Q: The target is the SEFIR domain of mouse interleukin-17 receptor B: LIKVLVVYPSEICFHHTVCRFTDFLQNYCRSEVILEKWQKKKIAEMGPVQWLTTQKQAADKVVFLLPSDVPTLCDSACGHNEGSARENSQDLFPLAFNLFCSDFSSQTHLHKYLVVYLGGADLKGDYNALSVCPQYHLMKDATAFHT

The starting design is a 94-residue minibinder: SMREKIKEVFNNFKKEYKKYMKLILSGKYSKKETKEIINDYQELNSEFLIYLKMLLNDAKDKKIKKLLKKYIKITEEKQEEVQKIYKKVEKKLN

In silico complex, binder last:
Amino acid sequence: LIKVLVVYPSEICFHHTVCRFTDFLQNYCRSEVILEKWQKKKIAEMGPVQWLTTQKQAADKVVFLLPSDVPTLCDSACGHNEGSARENSQDLFPLAFNLFCSDFSSQTHLHKYLVVYLGGADLKGDYNALSVCPQYHLMKDATAFHT
Amino acid sequence: SMREKIKEVFNNFKKEYKKYMKLILSGKYSKKETKEIINDYQELNSEFLIYLKMLLNDAKDKKIKKLLKKYIKITEEKQEEVQKIYKKVEKKLN
């Protein structure tokens, strides 16, 4: 139904919440999802700036996934050890944030951007500019609703 | 059309809601397993709310906006209903 570029910081484990969210968009919502993880070779060929700019222009929405106060990192229960790979991997989240800041400064394409918190986390100080975007909370636990 | 595609997606969600409620009310699962099924549905419900709100934020057509607001309200009501069921399950003796 729509094309969604999903960007998340390297400290967030793909195999839990991100994978589920992207599967939901693709399978339930018949939406196309663009992920860095699925295009590592293309990113190496184009360079990260050109790849992100191209995908942002093609996408209907750009979703920033932000971590909660509750850890979403891969742990021993996940069975996937990405610690060393993440240290050597390119993290495109800061670059995507810079692209957002550029669009915000020029007042272009702002309708594309939104933030999804994976839990009840507050914005980190480094990314305060994202507070101007629509913000949504992904709630994983019925006990997390106290209202 | 966009309207029909939105209705199709919402119908998929309604089918999932019915499947989850059938499992939750079946009596076949332990208290712990029932809580896990409820939490699984709650995450699906939360994902769907985000999706609907994302579409509403971009919608320009008045009829599309009205449909999305209707679906958001229904989805929020289902979320509240399931939260009440969770609290009842948590109070039950094992």

How does it sit?

A: All structures and binding effects here are inferred by computation, not measured. Binder helix 2 supplies most of the interface. Its D40, E43 and E47 form salt bridges with target R20, while L44, F48, I50 and Y51 cover a hydrophobic surface that includes target F24, Y28 and L138. Helix 1 lies near target Y28 to R30, and helix 3 reaches target A142.

Q: What happens with L44H/F48W/K53M?

A: Predicted binding is much weaker, so the start remains the working design. Originally, binder L44 and F48 rest against target F24, and binder K53 against target Y136. Polar histidine or bulky tryptophan may fit poorly around F24, but this candidate has no reliable pose to confirm that.

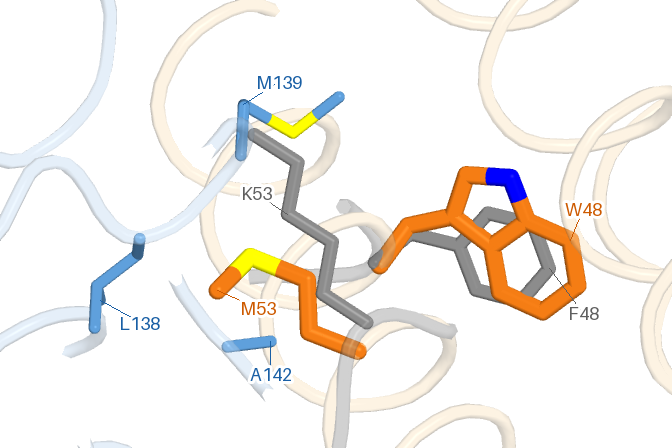
K53M and F48W near target L138, M139 and A142, with the old binder overlaid on the new pose, old side chains gray, new ones orange and target residues blue. Throughout, dashed lines are the polar contacts of just the one model drawn; the text goes by what most predictions agree on, which may be fewer bonds.

Q: How does I6E/Q42I/S46L fare?

A: It gives a large predicted loss. Binder S46 normally hydrogen-bonds to the backbone of target H137 and M139, which a leucine side chain cannot do. Binder Q42 only grazes the target and I6 has no steady contact, making the serine a plausible cause, though the new placement is uncertain.

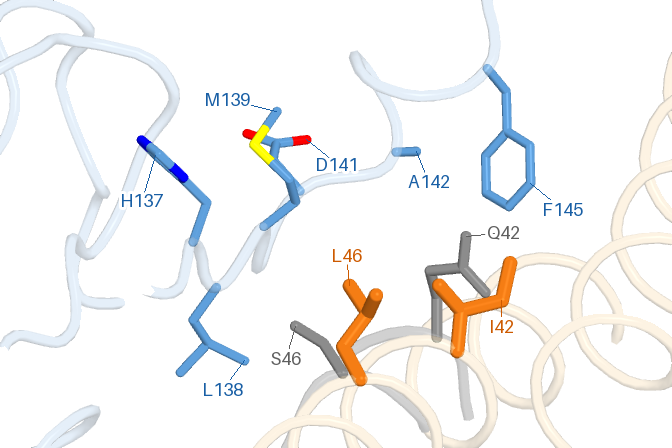
S46L and Q42I beside target H137, M139 and A142.

Q: And E43D/E47W/Q83L?

A: Predicted binding is greatly reduced. The shorter D43 keeps its salt bridge to target R20 but loses packing. W47 adds contact with target F21 at the cost of its own salt bridge, and L83 meets target A144 and F145. Binder D40 also loses its backbone hydrogen bond to R20, so disturbed polar contacts may outweigh the added hydrophobic ones.

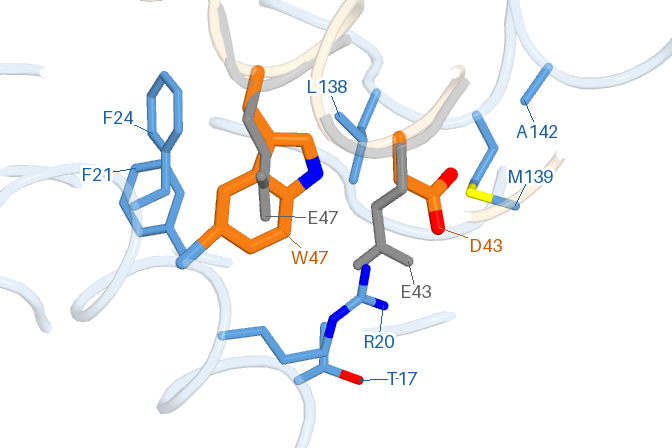
E47W and E43D with target R20, F21, F24 and L138.

Q: What about K5Y/Q42F/K78R?

A: This is predicted to strengthen binding and becomes the working design. Where binder K5 touched target L1, Y5 lies against target C29 and hydrogen-bonds to its backbone. F42 covers target M139, D141 and A142, which glutamine only brushed. Position 78 makes no steady contact either way, so the two rings are the likelier contributors, although neither is tested alone.

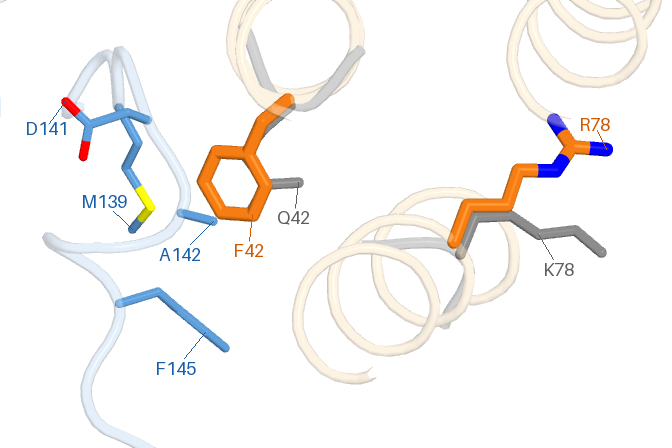
Q42F and K78R, shown with target M139, D141 and A142.

Q: What does F42Q/E47Q/D58N/K87D do?

A: It is predicted to weaken binding sharply. Q42 retains only target M139, Q47 loses target F21, and neutral N58 gives up the salt bridge to target K61. D87 loses a marginal contact, and binder D40 no longer pairs with target R20. Both packing and charge pairing seem to suffer.

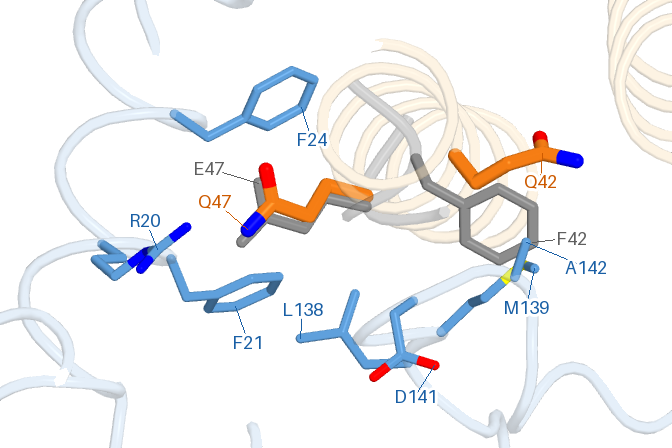
E47Q and F42Q among target R20, F21, F24 and M139.

Q: How about V9I/Y51F/Q83F?

A: Predicted binding is improved, and all three substitutions are carried forward. I9 reaches target C29. F51, lacking tyrosine's hydroxyl, sits among target I2, L25 and C29, while F83 replaces glutamine's glancing contacts with packing against target F145. Each puts a more hydrophobic side chain on a nonpolar surface, which may explain their joint effect.

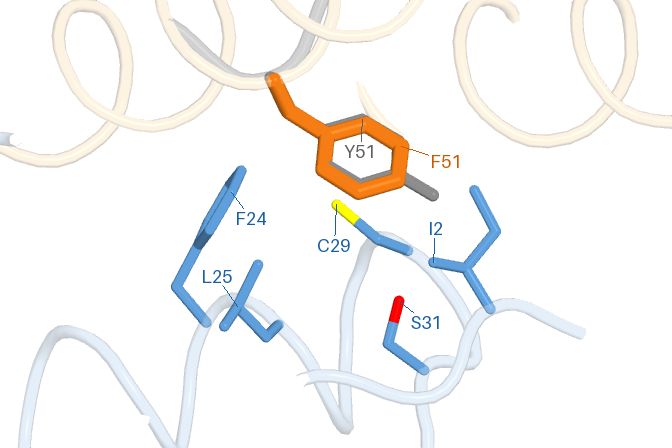
Y51F with target I2, F24, L25 and C29.

Q: What comes of K31Y/K35I/T75I/Q79G?

A: The result is a large predicted loss, with no dependable pose. Of the replaced binder residues, only Q79 steadily touches the target, at M139 and F145. Glycine removes that side chain and can loosen a helix, but the contacts do not establish the cause.

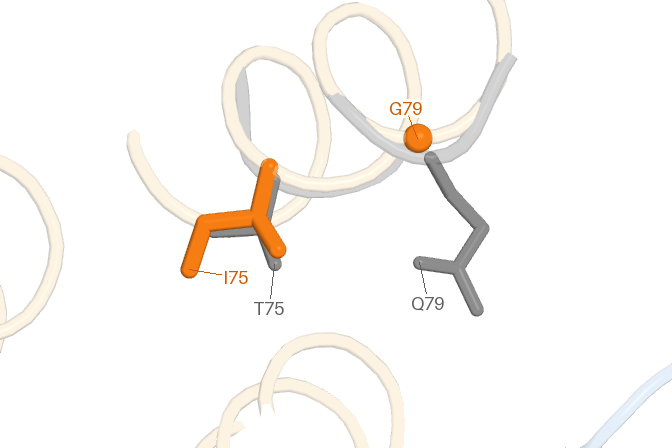
Q79G and T75I, with the old binder overlaid on the new pose and no target residue close enough to draw.

Q: And S46G/F48H/K53L?

A: Predicted binding is far weaker. G46 loses serine's hydrogen bonds to the backbone of target H137 and M139. H48 still meets target F24, though with a more polar ring, and L53 keeps target Y136 while adding a backbone hydrogen bond. Binder E16 also loses its hydrogen bond to target Y28. The changes at 46 and 48 look the more costly.

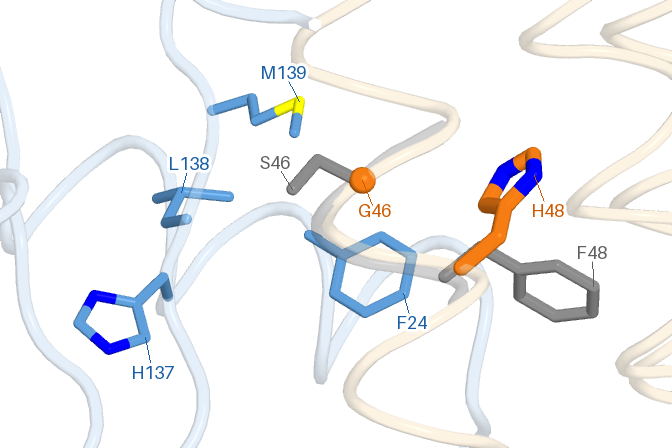
S46G and F48H near target F24, H137 and M139.

Q: How does N45S/K53G/T75I/Q79G compare?

A: It brings a slight predicted gain and becomes the working design. G53 trades packing against target Y136 for a backbone hydrogen bond, and binder N12 gains one to the backbone of target Y28. Positions 45 and 75 remain without steady contacts, while G79 only skims target F145. The source of the gain is unclear, but T75I/Q79G is evidently tolerated in this combination.

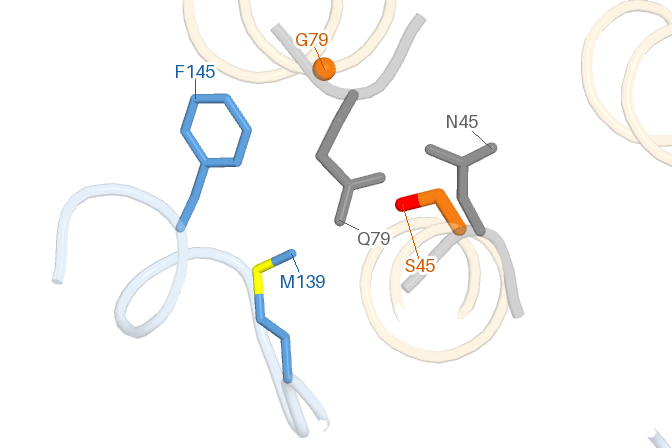
Q79G and N45S, shown with target M139 and F145.

Q: What is the effect of N12A/N39Y/E80K?

A: Predicted binding is reduced. A12 still touches target Y28 and Y39 still touches target D141, but the asparagines' hydrogen bonds to the target backbone at Y28 and A142 are gone. K80 also draws away from target F145. Simple packing may be a poor replacement for those directional bonds.

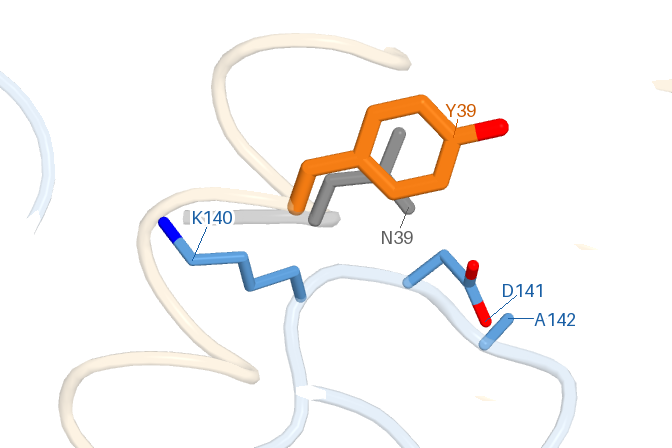
N39Y beside target K140, D141 and A142.

Q: What about N39F/F42Q/D58S/E76K?

A: This candidate is predicted to weaken binding. F39 touches target A142 without the hydrogen bond, Q42 shifts from target A142 toward M139, and S58 replaces the salt bridge to target K61 with a hydrogen bond. K76 loses only a faint contact. Any of the first three could plausibly contribute.

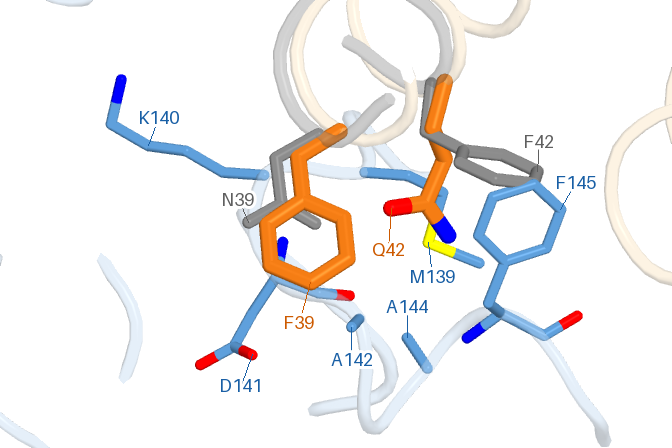
F42Q and N39F with target M139, A142 and F145.

Q: And I9V/F48M/G79I?

A: Predicted binding is weaker. V9 gains contact with target C29, and I79 with target M139 and F145. However, binder F48 spans target F24 and Y28, whereas M48 reaches only F24, and binder N12 loses its bond to Y28. A flat ring may suit this aromatic patch better than a flexible chain.

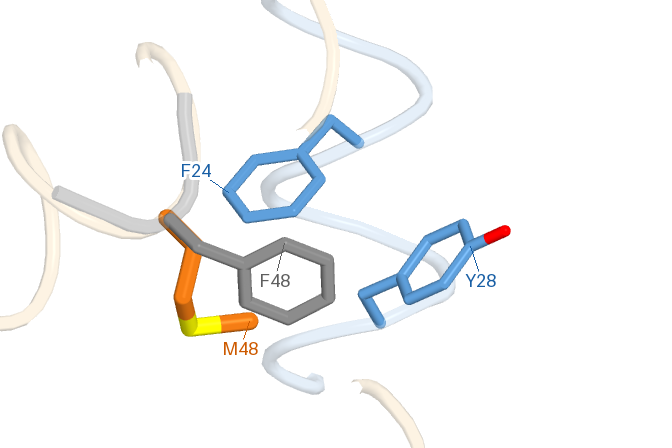
F48M next to target F24 and Y28.

Q: How does N39E/E47F/G53R do?

A: It gives a predicted loss. E39 moves to target K140, abandoning the bond to target A142, and R53 touches target Y136 without glycine's backbone bond. F47 adds target F21, but neither it nor binder D40 now forms a salt bridge with target R20. The extra packing apparently fails to compensate.

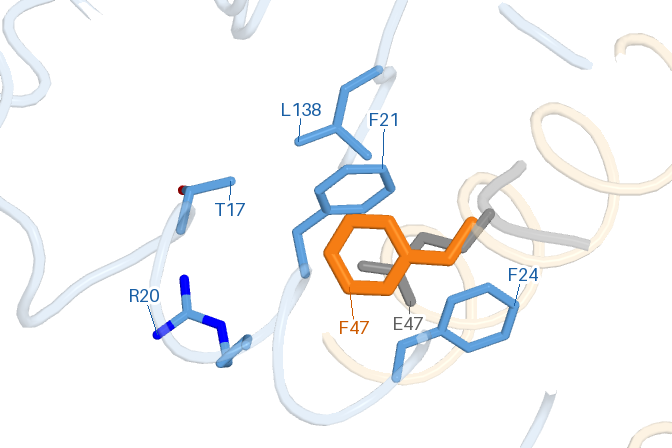
E47F among target R20, F21, F24 and L138.

Q: What happens with N39Y/E47M/L52F?

A: Predicted binding is reduced. Y39 exchanges the hydrogen bond to target A142 for contact with target M139 and F145. M47 fits against target F21, F24 and L138, but target R20 loses its salt bridges from binder positions 40 and 47. Position 52 stays off the interface, so the lost polar contacts are the likelier explanation.

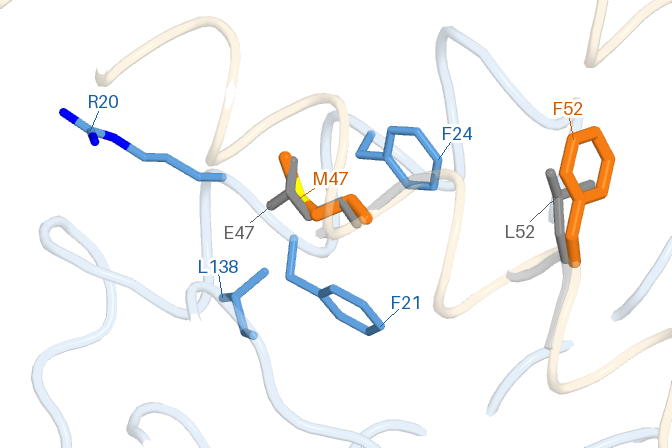
E47M and L52F, shown with target R20, F21, F24 and L138.

Q: What about D40Y/M54D/D58Y?

A: Predicted binding is probably weaker. The tyrosines give up salt bridges to target R20 and K61, resting instead against target R20 and H111. D54 takes over the pairing with K61 and hydrogen-bonds to target Y136, but loses methionine's contact with target L114. The exchange may not fully restore what is removed.

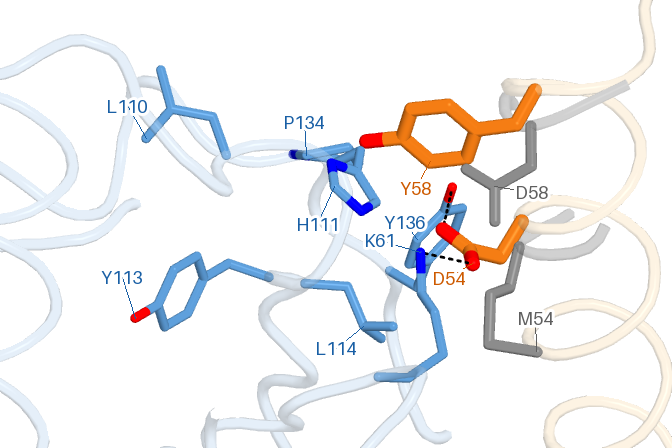
M54D and D58Y near target K61, H111, L114 and Y136.

Q: And Y5D/I50E/M54I/F83M?

A: Predicted binding is much weaker, and the binder cannot be placed reliably. In the working design, I50 nestles among target F21, V116, Y136 and L138, where burying a charge would probably be costly. The candidate also replaces the side chains meeting target C29 (Y5), L114 (M54) and F145 (F83), so I50E cannot take the blame alone.

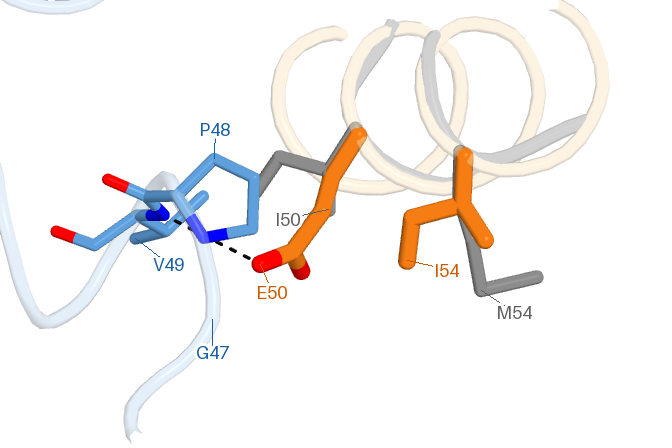
I50E and M54I with target G47, P48 and V49, the old binder overlaid on the new pose.

Q: What does Y5Q/E47W/M54W give?

A: A predicted loss. Q5 preserves the hydrogen bond to the backbone of target C29 but packs less widely than tyrosine. W47 reaches target F21 and V116 while forfeiting the salt bridge to target R20, and binder D40 loses its backbone bond there. W54 keeps methionine's partners and adds a backbone bond to target Y136. The losses at position 5 and around R20 may dominate.

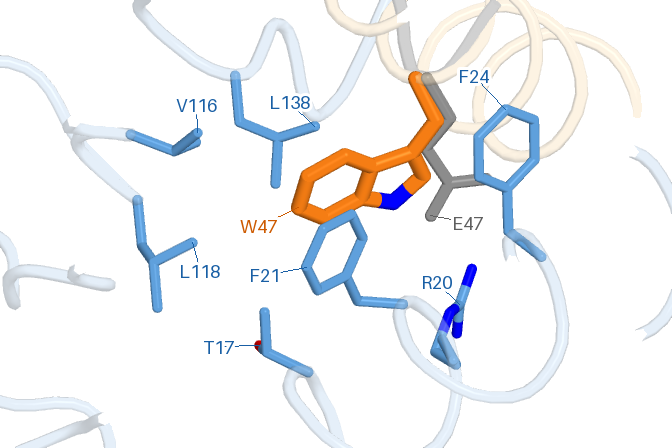
E47W with target R20, F21, F24, V116 and L138.

Q: How does K31Y/K35I/N39D/E47M fare?

A: Predicted binding is essentially unchanged, and the working design stays. Binder positions 31 and 35 still make no steady contact. D39 keeps the hydrogen bond to target A142, despite the like charge of nearby target D141. M47 loses its salt bridge but lies against target R20, F21, F24 and L138. Glutamate at 47 thus seems replaceable, perhaps when binder positions 39 and 40 hold their bonds.

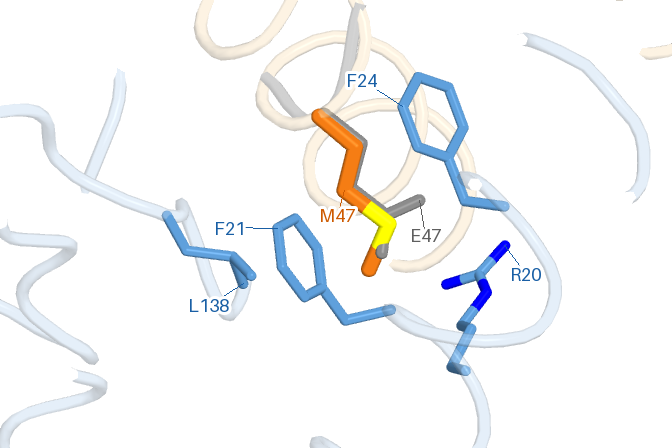
E47M beside target R20, F21, F24 and L138.

Q: Which design ranks highest overall?

A: The one combining K5Y/Q42F/K78R, V9I/Y51F/Q83F and N45S/K53G/T75I/Q79G. Its interface is confidently modelled, and its predicted binding is far stronger than the start's. Its sequence is: SMREYIKEIFNNFKKEYKKYMKLILSGKYSKKETKEIINDYFELSSEFLIFLGMLLNDAKDKKIKKLLKKYIKIIEERGEEVFKIYKKVEKKLN

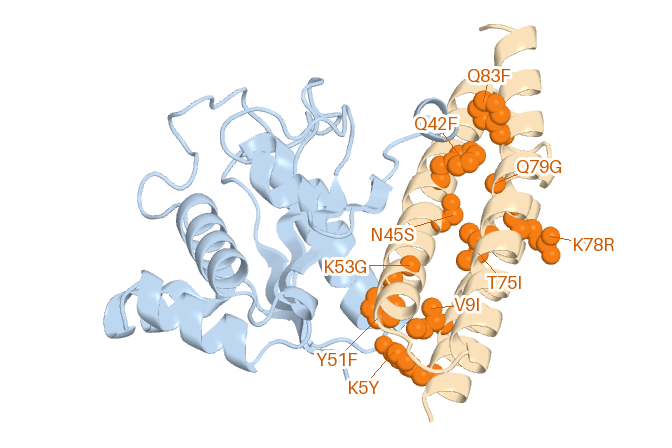
The final complex, with the target pale blue, the binder pale orange and side chains that differ from the start as orange spheres.

Q: What does this target want from a binder?

A: The predictions favor a hydrophobic face on binder helix 2, with L44, F48, I50, F51 and M54 covering the target from F24 and Y28 across to L114. They also favor flanking aromatic rings: binder Y5 by target C29, and binder F42 and F83 by target A142 and F145.

Among polar contacts, they favor acidic binder residues at 40 and 43 for target R20 and at 58 for target K61, plus short side chains that bond to the target backbone: N12, S46, and asparagine or aspartate at 39. Binder position 47 suits glutamate, or methionine in some settings.

They disfavor aromatic rings at binder 39 and 47, replacing S46 or F48, charge at 50, and changes that disturb D40's hold on target R20. Because the substitutions come in groups, these preferences are inferred from patterns across candidates.